The target is an AsnC family transcriptional regulator from Rhodobacterales.

Target sequence: MDRHRRGRFEKDGDVDLDPTNRRILAELARNARQSTAAIARAVHLSRQAVQDRIRAMEDQNIITGYHAAVTEAAAPLRAMILLQFATRPCAPALTWLSEVSGITYVASLAGEWDAMAMIAVADTDALTQLNDQIAKSPLIERAQSQIILKEQR

Starting binder sequence: GRREYLARLYISARAARDDGDPFARRFLLASWEEMERGLREAEAAGAPPDAEIPLRTPDGEDVEVTLADTQRAVDFVRGFVEAVRAY

Co-folded model of the target and the binder:
């Protein structure tokens, strides 16, 4: 069974994400502020064709938004935390965790740990307060945090 | 069991405070009173933190939750209880 050969021949599904649209998305991911003309040169289309394709992808919610990547000067201390939940089902604990101040990202995991979260806080006092809040929660069985020394962006 | 009860307690606390759900409000307040009763009885008996406290959920289920976990649950939902009793 060769999925690579059959993946290009689909009657339904990803018609709106043809190879050209994927290339336009890659250009926008690299630099969303480049001109339509620059994108058009990169993907070998006219400016109008790129513009139409971007508008269509926005209208279809394939492009759901644009965001600036910014430095977080107010919360320079980054950490990662692994969690085991004390409760079942897990969704309520995930929801609570996503609302804790200082948590910027939450993911459910397969395996020994139930979730991981990314933390951004101002200093070690704020990290201690966050860890204390987690320790007080009846939704969390176990937590293990690690301060992030360097992020490769 | 206790894991499902604790999860439902949080769900009910959220729904009572945020959505004004009357069934969630009754579940939250009845759970609060039962946990407070269980804690008072355990304290009077000098129970250690790992002692199991028998609790009866508002829907009639009997569960056992440790003294420490019951205290943690009470402290956790205190703000929700205060919010729903105020309005």
């Amino acid at each position: 069974m060769d999925r690579h050969r059959r993946g290009r021949f689909e009657k339904d599904g990803d018609v709106d994400l043809d190879p050209t649209n994927r290339r336009i998305l890659a250009e926008l991911a690299r630099n969303a502020r480049q001109s339509t003309a620059a994108i058009a040169r990169a993907v070998h289309l006219s400016r109008q064709a790129v513009q139409d394709r971007i508008r269509a992808m926005e209208d279809q919610n394939i492009i759901t938004g644009y965001h600036a990547a910014v430095t977080e000067a107010a919360a320079p201390l980054r950490a990662m935390i692994l969690l085991q939940f004390a409760t079942r089902p897990c969704a309520p604990a995930l929801t609570w965790l996503s609302e804790v101040s200082g948590i910027t990202y939450v993911a459910s995991l397969a395996g020994e740990w139930d979730a991981m979260a990314m933390i951004a806080v101002a200093d070690t006092d704020a990290l201690t307060q966050l860890n204390d809040q987690i320790a007080k929660s009846p939704l969390i069985e176990r937590a293990q945090s690690q301060i992030i020394l360097k992020e490769q962006r | 069991g206790r894991r499902e009860y604790l999860a439902r307690l949080y769900i009910s606390a959220r729904a009572a405070r945020d959505d004004g759900d009357p069934f969630a409000r009754r579940f939250l307040l009845a759970s609060w009173e039962e946990m407070e009763r269980g804690l008072r009885e355990a304290e009077a008996a000098g129970a250690p933190p790992d002692a199991e406290i028998p609790l009866r959920t508002p829907d009639g289920e009997d569960v056992e939750v440790t003294l420490a976990d019951t205290q943690r649950a009470v402290d956790f939902v205190r703000g929700f209880v205060e919010a729903v009793r105020a309005y």

All structures and effects on binding described here are computational predictions, not measurements.

## Mutant 1: Tyr87→Gln

Problem: The starting binder is the first template, the design to which changes are made and against which they are judged. What does Tyr87→Gln do at its last residue?

Solution: Predicted binding is about the same, and the template stays. The starting binder cannot be placed reliably on the target, so the tyrosine's contacts are unknown. In the mutant, binder Gln87 sits in a loop with no consistent partner on the target.

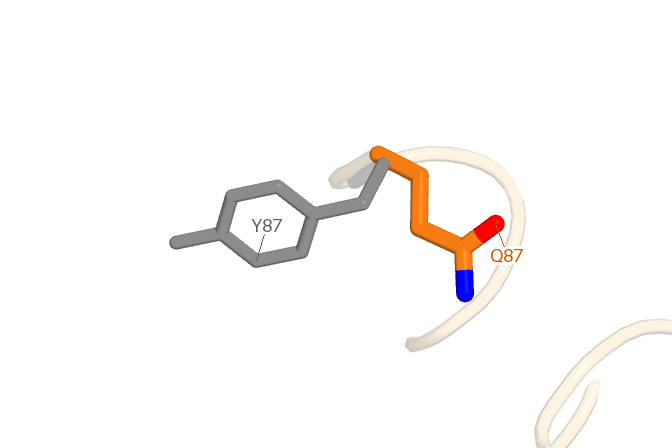
Binder change Tyr87→Gln, with the old side chain gray and the new one orange; target residues, blue in these close-ups, are too distant to appear. Each close-up shows one of several predicted models, with close polar atoms joined by dashes; the text counts only contacts that most of the models share.

## Mutant 2: Arg14→Asn and Arg72→Asp

Problem: What happens when the binder gives up two positive side chains, through Arg14→Asn in helix 1 and Arg72→Asp in helix 3?

Solution: The mutant is predicted to bind worse, so both arginines stay. Neither design has a dependable position on the target, which leaves no contacts to explain the loss or to divide it between the changes.

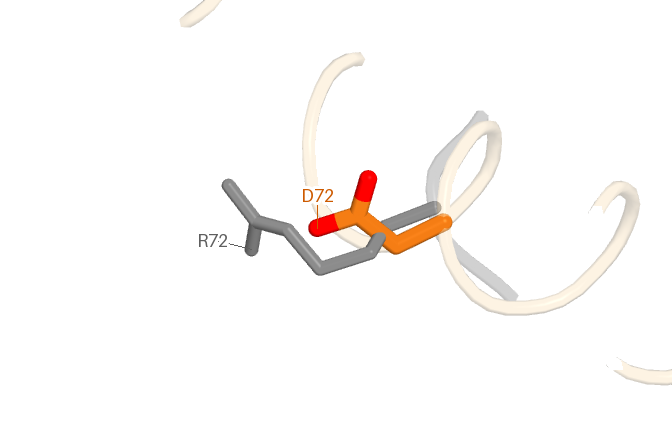
Arg72→Asp, with the old binder laid onto the new pose and no target residue near enough to draw.

## Mutant 3: Tyr10→Ala

Problem: Tyr10→Ala trims an aromatic side chain in binder helix 1 to a methyl group. How does the complex respond?

Solution: The change is predicted to destabilize the complex and is dropped. Losing the ring may remove useful packing surface, but the binder's placement is uncertain both before and after, so this is only a guess.

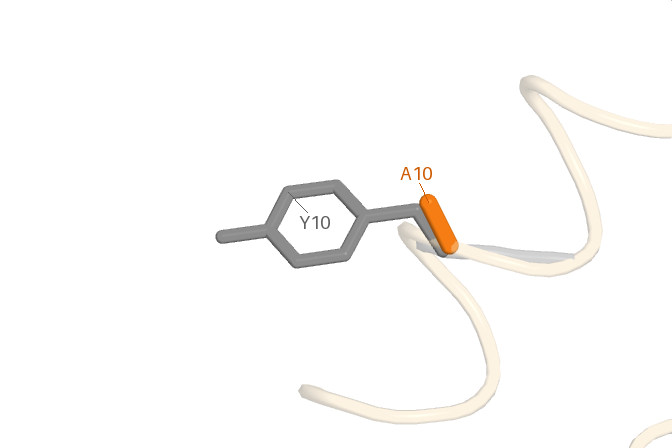
Tyr10→Ala, with the old binder superposed on the new pose and no target residue within range.

## Mutant 4: Ala73→Met

Problem: Ala73→Met puts a longer, flexible, nonpolar side chain on binder helix 3. What follows?

Solution: The modelled interface improves greatly. The binder now takes a well-defined position, with its Met73 resting against Pro138 in a target loop. Proline's ring offers a nonpolar surface, which methionine can probably reach where alanine is too short. This mutant becomes the template.

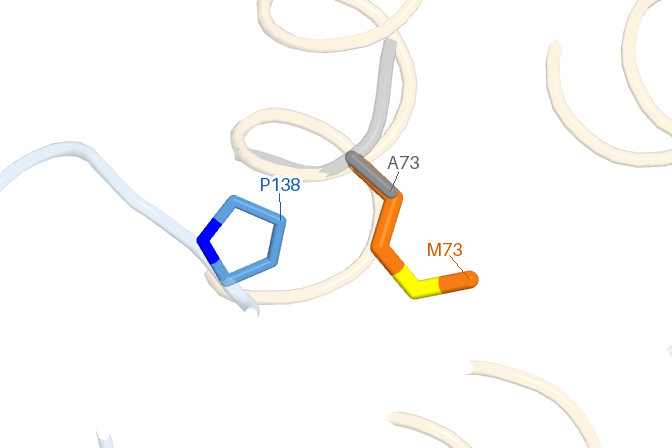
Ala73→Met beside target Pro138.

## Mutant 5: Ala7→Glu and Ile11→Leu

Problem: Ala7→Glu and Ile11→Leu lie one turn apart on binder helix 1. What is their joint effect?

Solution: The mutant is predicted to bind far worse and is set aside. In the template, binder Ala7 lies against target Thr87, and binder Ile11 against target Pro92; the mutant has no reliable placement. A charged glutamate may fit poorly where a methyl group sat, or leucine may meet the proline differently. This pair alone cannot tell us which.

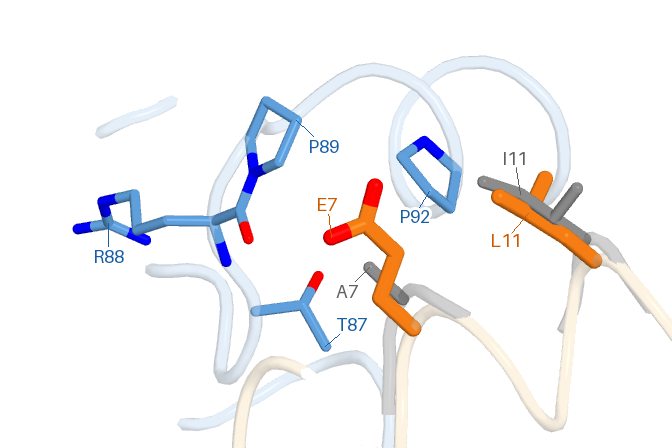
Ala7→Glu and Ile11→Leu with target Thr87, Arg88, Pro89 and Pro92.

## Mutant 6: Arg14→Phe

Problem: What comes of trading a charge for an aromatic ring in binder helix 1, with Arg14→Phe?

Solution: The modelled interface deteriorates sharply. Binder Arg14 forms a salt bridge with Glu99 on a target helix, and with phenylalanine the binder's position becomes uncertain. The ring cannot pair with a carboxylate as arginine does, so the lost bridge is the likely cause. The template keeps Arg14.

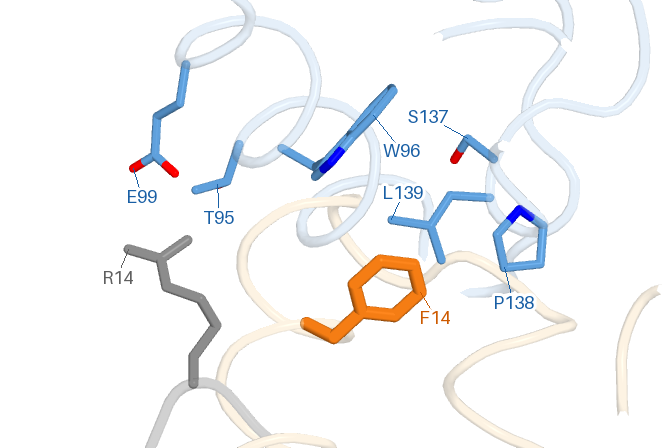
Arg14→Phe laid onto the template's pose, near target residues including Thr95, Trp96 and Glu99.

## Mutant 7: Phe23→Glu and Asp69→Leu

Problem: Phe23→Glu adds a charge to binder helix 2, while Asp69→Leu removes one from helix 3. How does this mutant fare?

Solution: It is predicted to bind better, and both changes enter the template. Binder Asp69 had no lasting contact with the target, whereas Leu69 joins Met73 against target Pro138. Position 23 has no steady partner in either form. More nonpolar cover for the proline is a plausible reason, though neither change is tested alone.

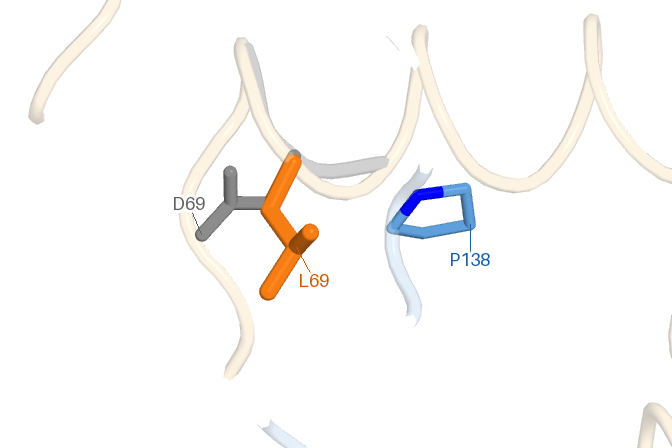
Asp69→Leu beside target Pro138.

## Mutant 8: Phe76→Tyr

Problem: Phe76→Tyr adds a hydroxyl to a ring on binder helix 3. What does that do?

Solution: It is predicted to destabilize the complex severely, so Phe76 stays. The phenylalanine nestles against target Trp96, Pro138 and Leu139, while the tyrosine mutant cannot be docked with confidence. This nonpolar patch may offer the hydroxyl neither room nor a hydrogen-bond partner.

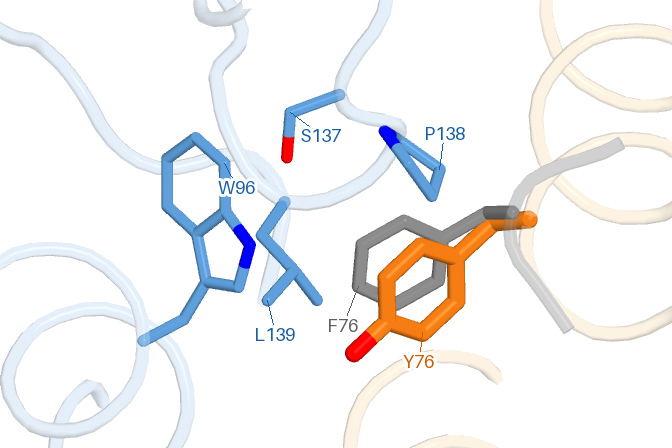
Phe76→Tyr with target Trp96, Ser137, Pro138 and Leu139.

## Mutant 9: Glu52→Pro and Thr70→Leu

Problem: What should we expect from Glu52→Pro in the binder's first strand, together with Thr70→Leu in helix 3?

Solution: The modelled interface improves, and the pair is carried forward. Contacts do not explain the gain: neither position steadily touches the target before or after, and binder Leu6 even loses its contact with target Ala86. Proline restricts the backbone and leucine favors helices, so an effect on the binder's own fold is possible.

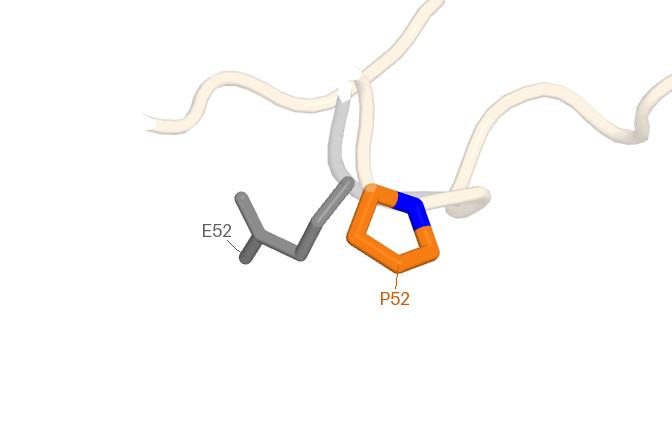
Glu52→Pro, with no target residue close enough to show.

## Mutant 10: Ile11→Ser and Arg72→Met

Problem: Ile11→Ser makes a site on binder helix 1 small and polar, and Arg72→Met removes a charge from helix 3. What is the result?

Solution: The mutant is predicted to bind much worse, leaving the template as it is. Binder Ile11 had leaned on target Pro92, and binder Arg72 on target Lys136; now no clear binding arrangement emerges. Serine offers little nonpolar surface and methionine lacks arginine's polar tip, so either change or both could be responsible.

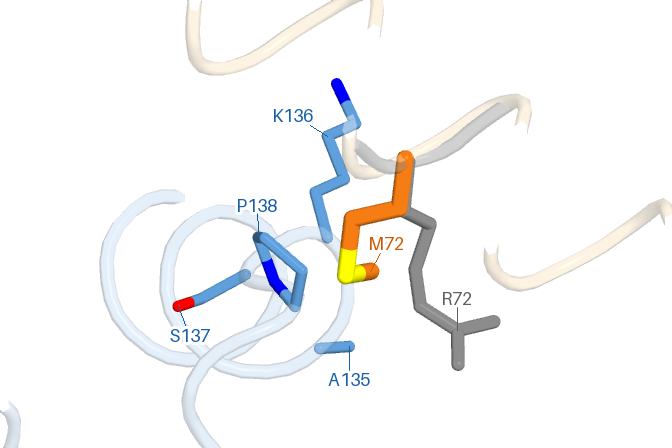
Arg72→Met laid onto the template's pose, with target Ala135, Lys136, Ser137 and Pro138.

## Mutant 11: Val77→Phe

Problem: How does the binder respond when Val77→Phe enlarges a nonpolar side chain on helix 3?

Solution: The change is predicted to stabilize the complex and joins the template. Binder Val77 made no consistent target contact, and Phe77 only grazes target Pro138. So light a touch may not explain the whole gain; the ring might also support neighboring binder side chains.

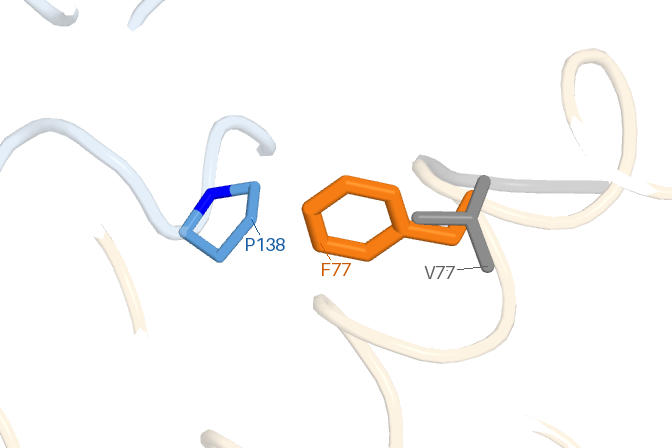
Val77→Phe near target Pro138.

## Mutant 12: Arg72→Glu

Problem: Arg72→Glu reverses a charge on binder helix 3. Which way, if any, does predicted binding move?

Solution: The mutant is predicted to bind worse, and Arg72 is retained. The arginine lies along target Lys136 and hydrogen-bonds to the backbone of target Ser137. Glutamate keeps the Lys136 contact and adds one with target Pro138, but loses the hydrogen bond. Elsewhere, binder Arg2 gains a salt bridge with target Glu141. Since these additions do not compensate, arginine's ability to donate a hydrogen bond probably matters here.

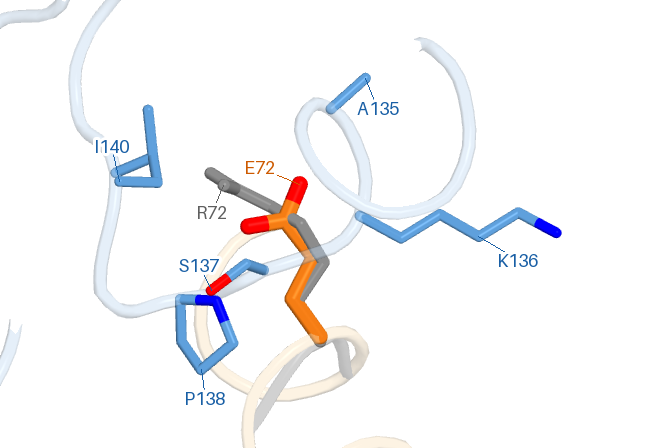
Arg72→Glu with target Ala135, Lys136, Ser137, Pro138 and Ile140.

## Mutant 13: Phe76→Ile

Problem: What if Phe76→Ile replaces the ring on binder helix 3 with a branched aliphatic side chain?

Solution: The modelled interface deteriorates greatly, and the change is discarded. Ile76 touches the same target residues as phenylalanine, namely Trp96, Pro138 and Leu139, and binder Arg72 gains a contact with Pro138. The list of partners therefore does not explain the loss. A flat ring may fill this patch more closely than the smaller isoleucine can.

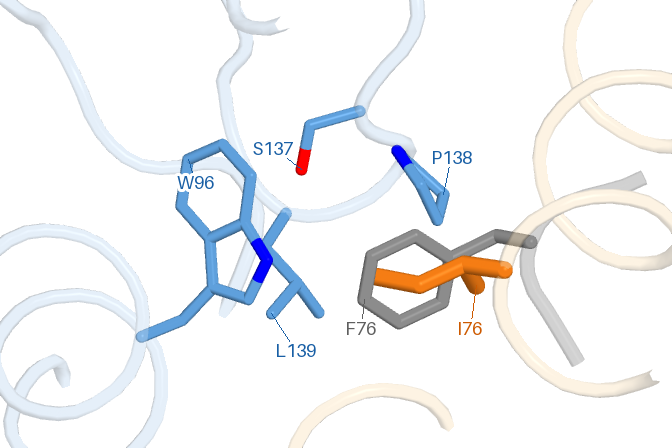
Phe76→Ile among target Trp96, Ser137, Pro138 and Leu139.

## Mutant 14: Ile11→Leu

Problem: What does Ile11→Leu do in binder helix 1 when it is made alone?

Solution: Predicted binding is essentially unchanged, so the template keeps Ile11. Both side chains rest on target Pro92, apparently supplying similar nonpolar surface. This points to Ala7→Glu as the likelier source of the loss in mutant 5, although the template has changed since then.

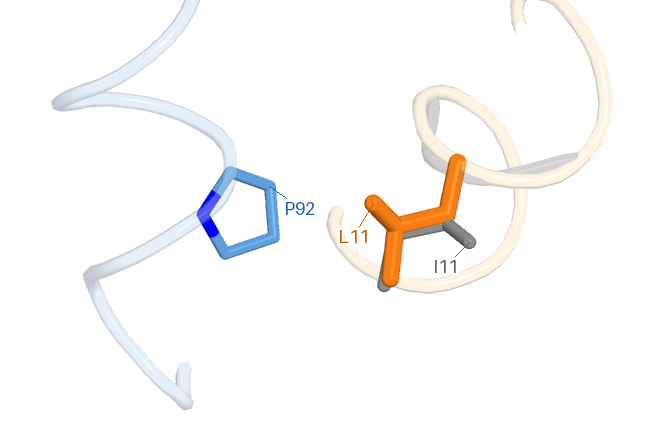
Ile11→Leu beside target Pro92.

## Mutant 15: Arg2→Asn and Ala7→Trp

Problem: Arg2→Asn and Ala7→Trp alter charge and size along binder helix 1. How does the pair compare with the template?

Solution: It is predicted to destabilize the complex strongly and is not kept. In the template, binder Arg2 just brushes target Glu141, and binder Ala7 sits against target Thr87. The mutant's position on the target is unresolved. Tryptophan may be too bulky for that close approach, which would agree with mutant 5, but position 7 is never changed alone.

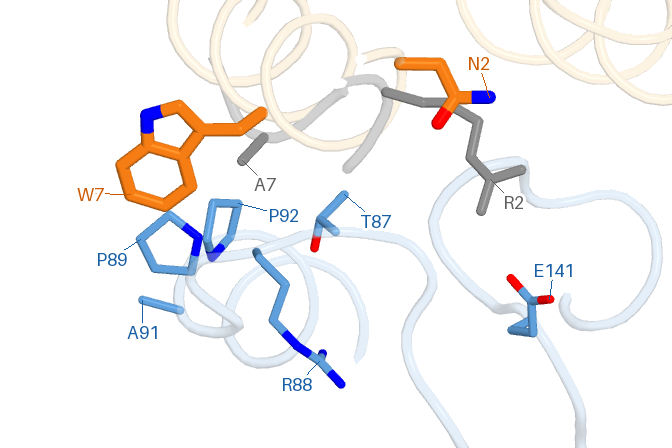
Ala7→Trp and Arg2→Asn with target residues including Thr87, Arg88, Pro92 and Glu141.

## Mutant 16: Phe76→Trp

Problem: Phe76→Trp gives binder helix 3 a larger aromatic side chain. What is the effect?

Solution: The mutant is predicted to bind worse, so Phe76 remains. Trp76 keeps the contacts with target Trp96, Pro138 and Leu139 and adds Ser137, while binder Leu6 gains a contact with target Thr87. The extra contacts do not account for a decline. The loss is smaller than with tyrosine or isoleucine, suggesting that the patch prefers a flat ring without a hydroxyl, ideally of phenylalanine's size.

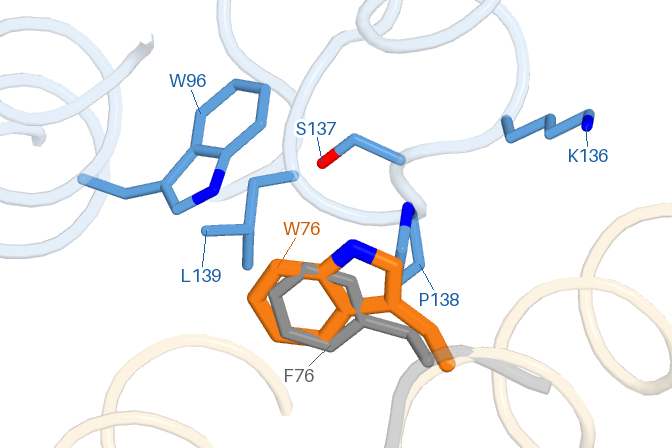
Phe76→Trp with target Trp96, Lys136, Ser137, Pro138 and Leu139.

## The resulting design

The best design overall is mutant 11, which is predicted to bind far better than the start and has a confidently modelled interface. It carries Phe23→Glu, Glu52→Pro, Asp69→Leu, Thr70→Leu, Ala73→Met and Val77→Phe.

Final binder sequence: GRREYLARLYISARAARDDGDPEARRFLLASWEEMERGLREAEAAGAPPDAPIPLRTPDGEDVEVTLALLQRMVDFFRGFVEAVRAY

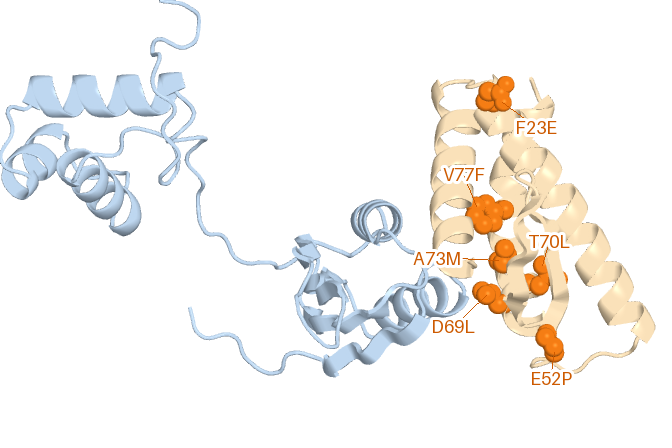
The whole final complex, with the target pale blue, the binder pale orange and the side chains that differ from the start as orange spheres.

## What this target wants from a binder

The predictions favor nonpolar side chains on binder helix 3 gathered around target Pro138. Met73 gives the clearest single gain, Leu69 touches the same proline, and Phe77 helps from the edge. Binder Phe76 spans target Trp96, Pro138 and Leu139, and is preferred to every replacement tried.

On helix 1, the favored binder places a small Ala7 against target Thr87, isoleucine or leucine at position 11 against target Pro92, and an aromatic Tyr10 across target Pro92, Trp96 and Leu139. Binder Arg3 hydrogen-bonds to the target backbone at Phe85 and Arg88, despite the latter's like charge, and binder Glu4 also rests on Arg88. Neither position 3 nor position 4 is varied.

Two binder arginines supply polar links that the predictions also favor: Arg14 to target Glu99, and Arg72 to the backbone of target Ser137. The models argue against replacing these arginines, trimming Tyr10, or putting tyrosine, isoleucine or tryptophan at position 76. Less firmly, because the evidence comes from paired changes, they disfavor a bulky or charged residue at binder position 7 and a small polar one at position 11.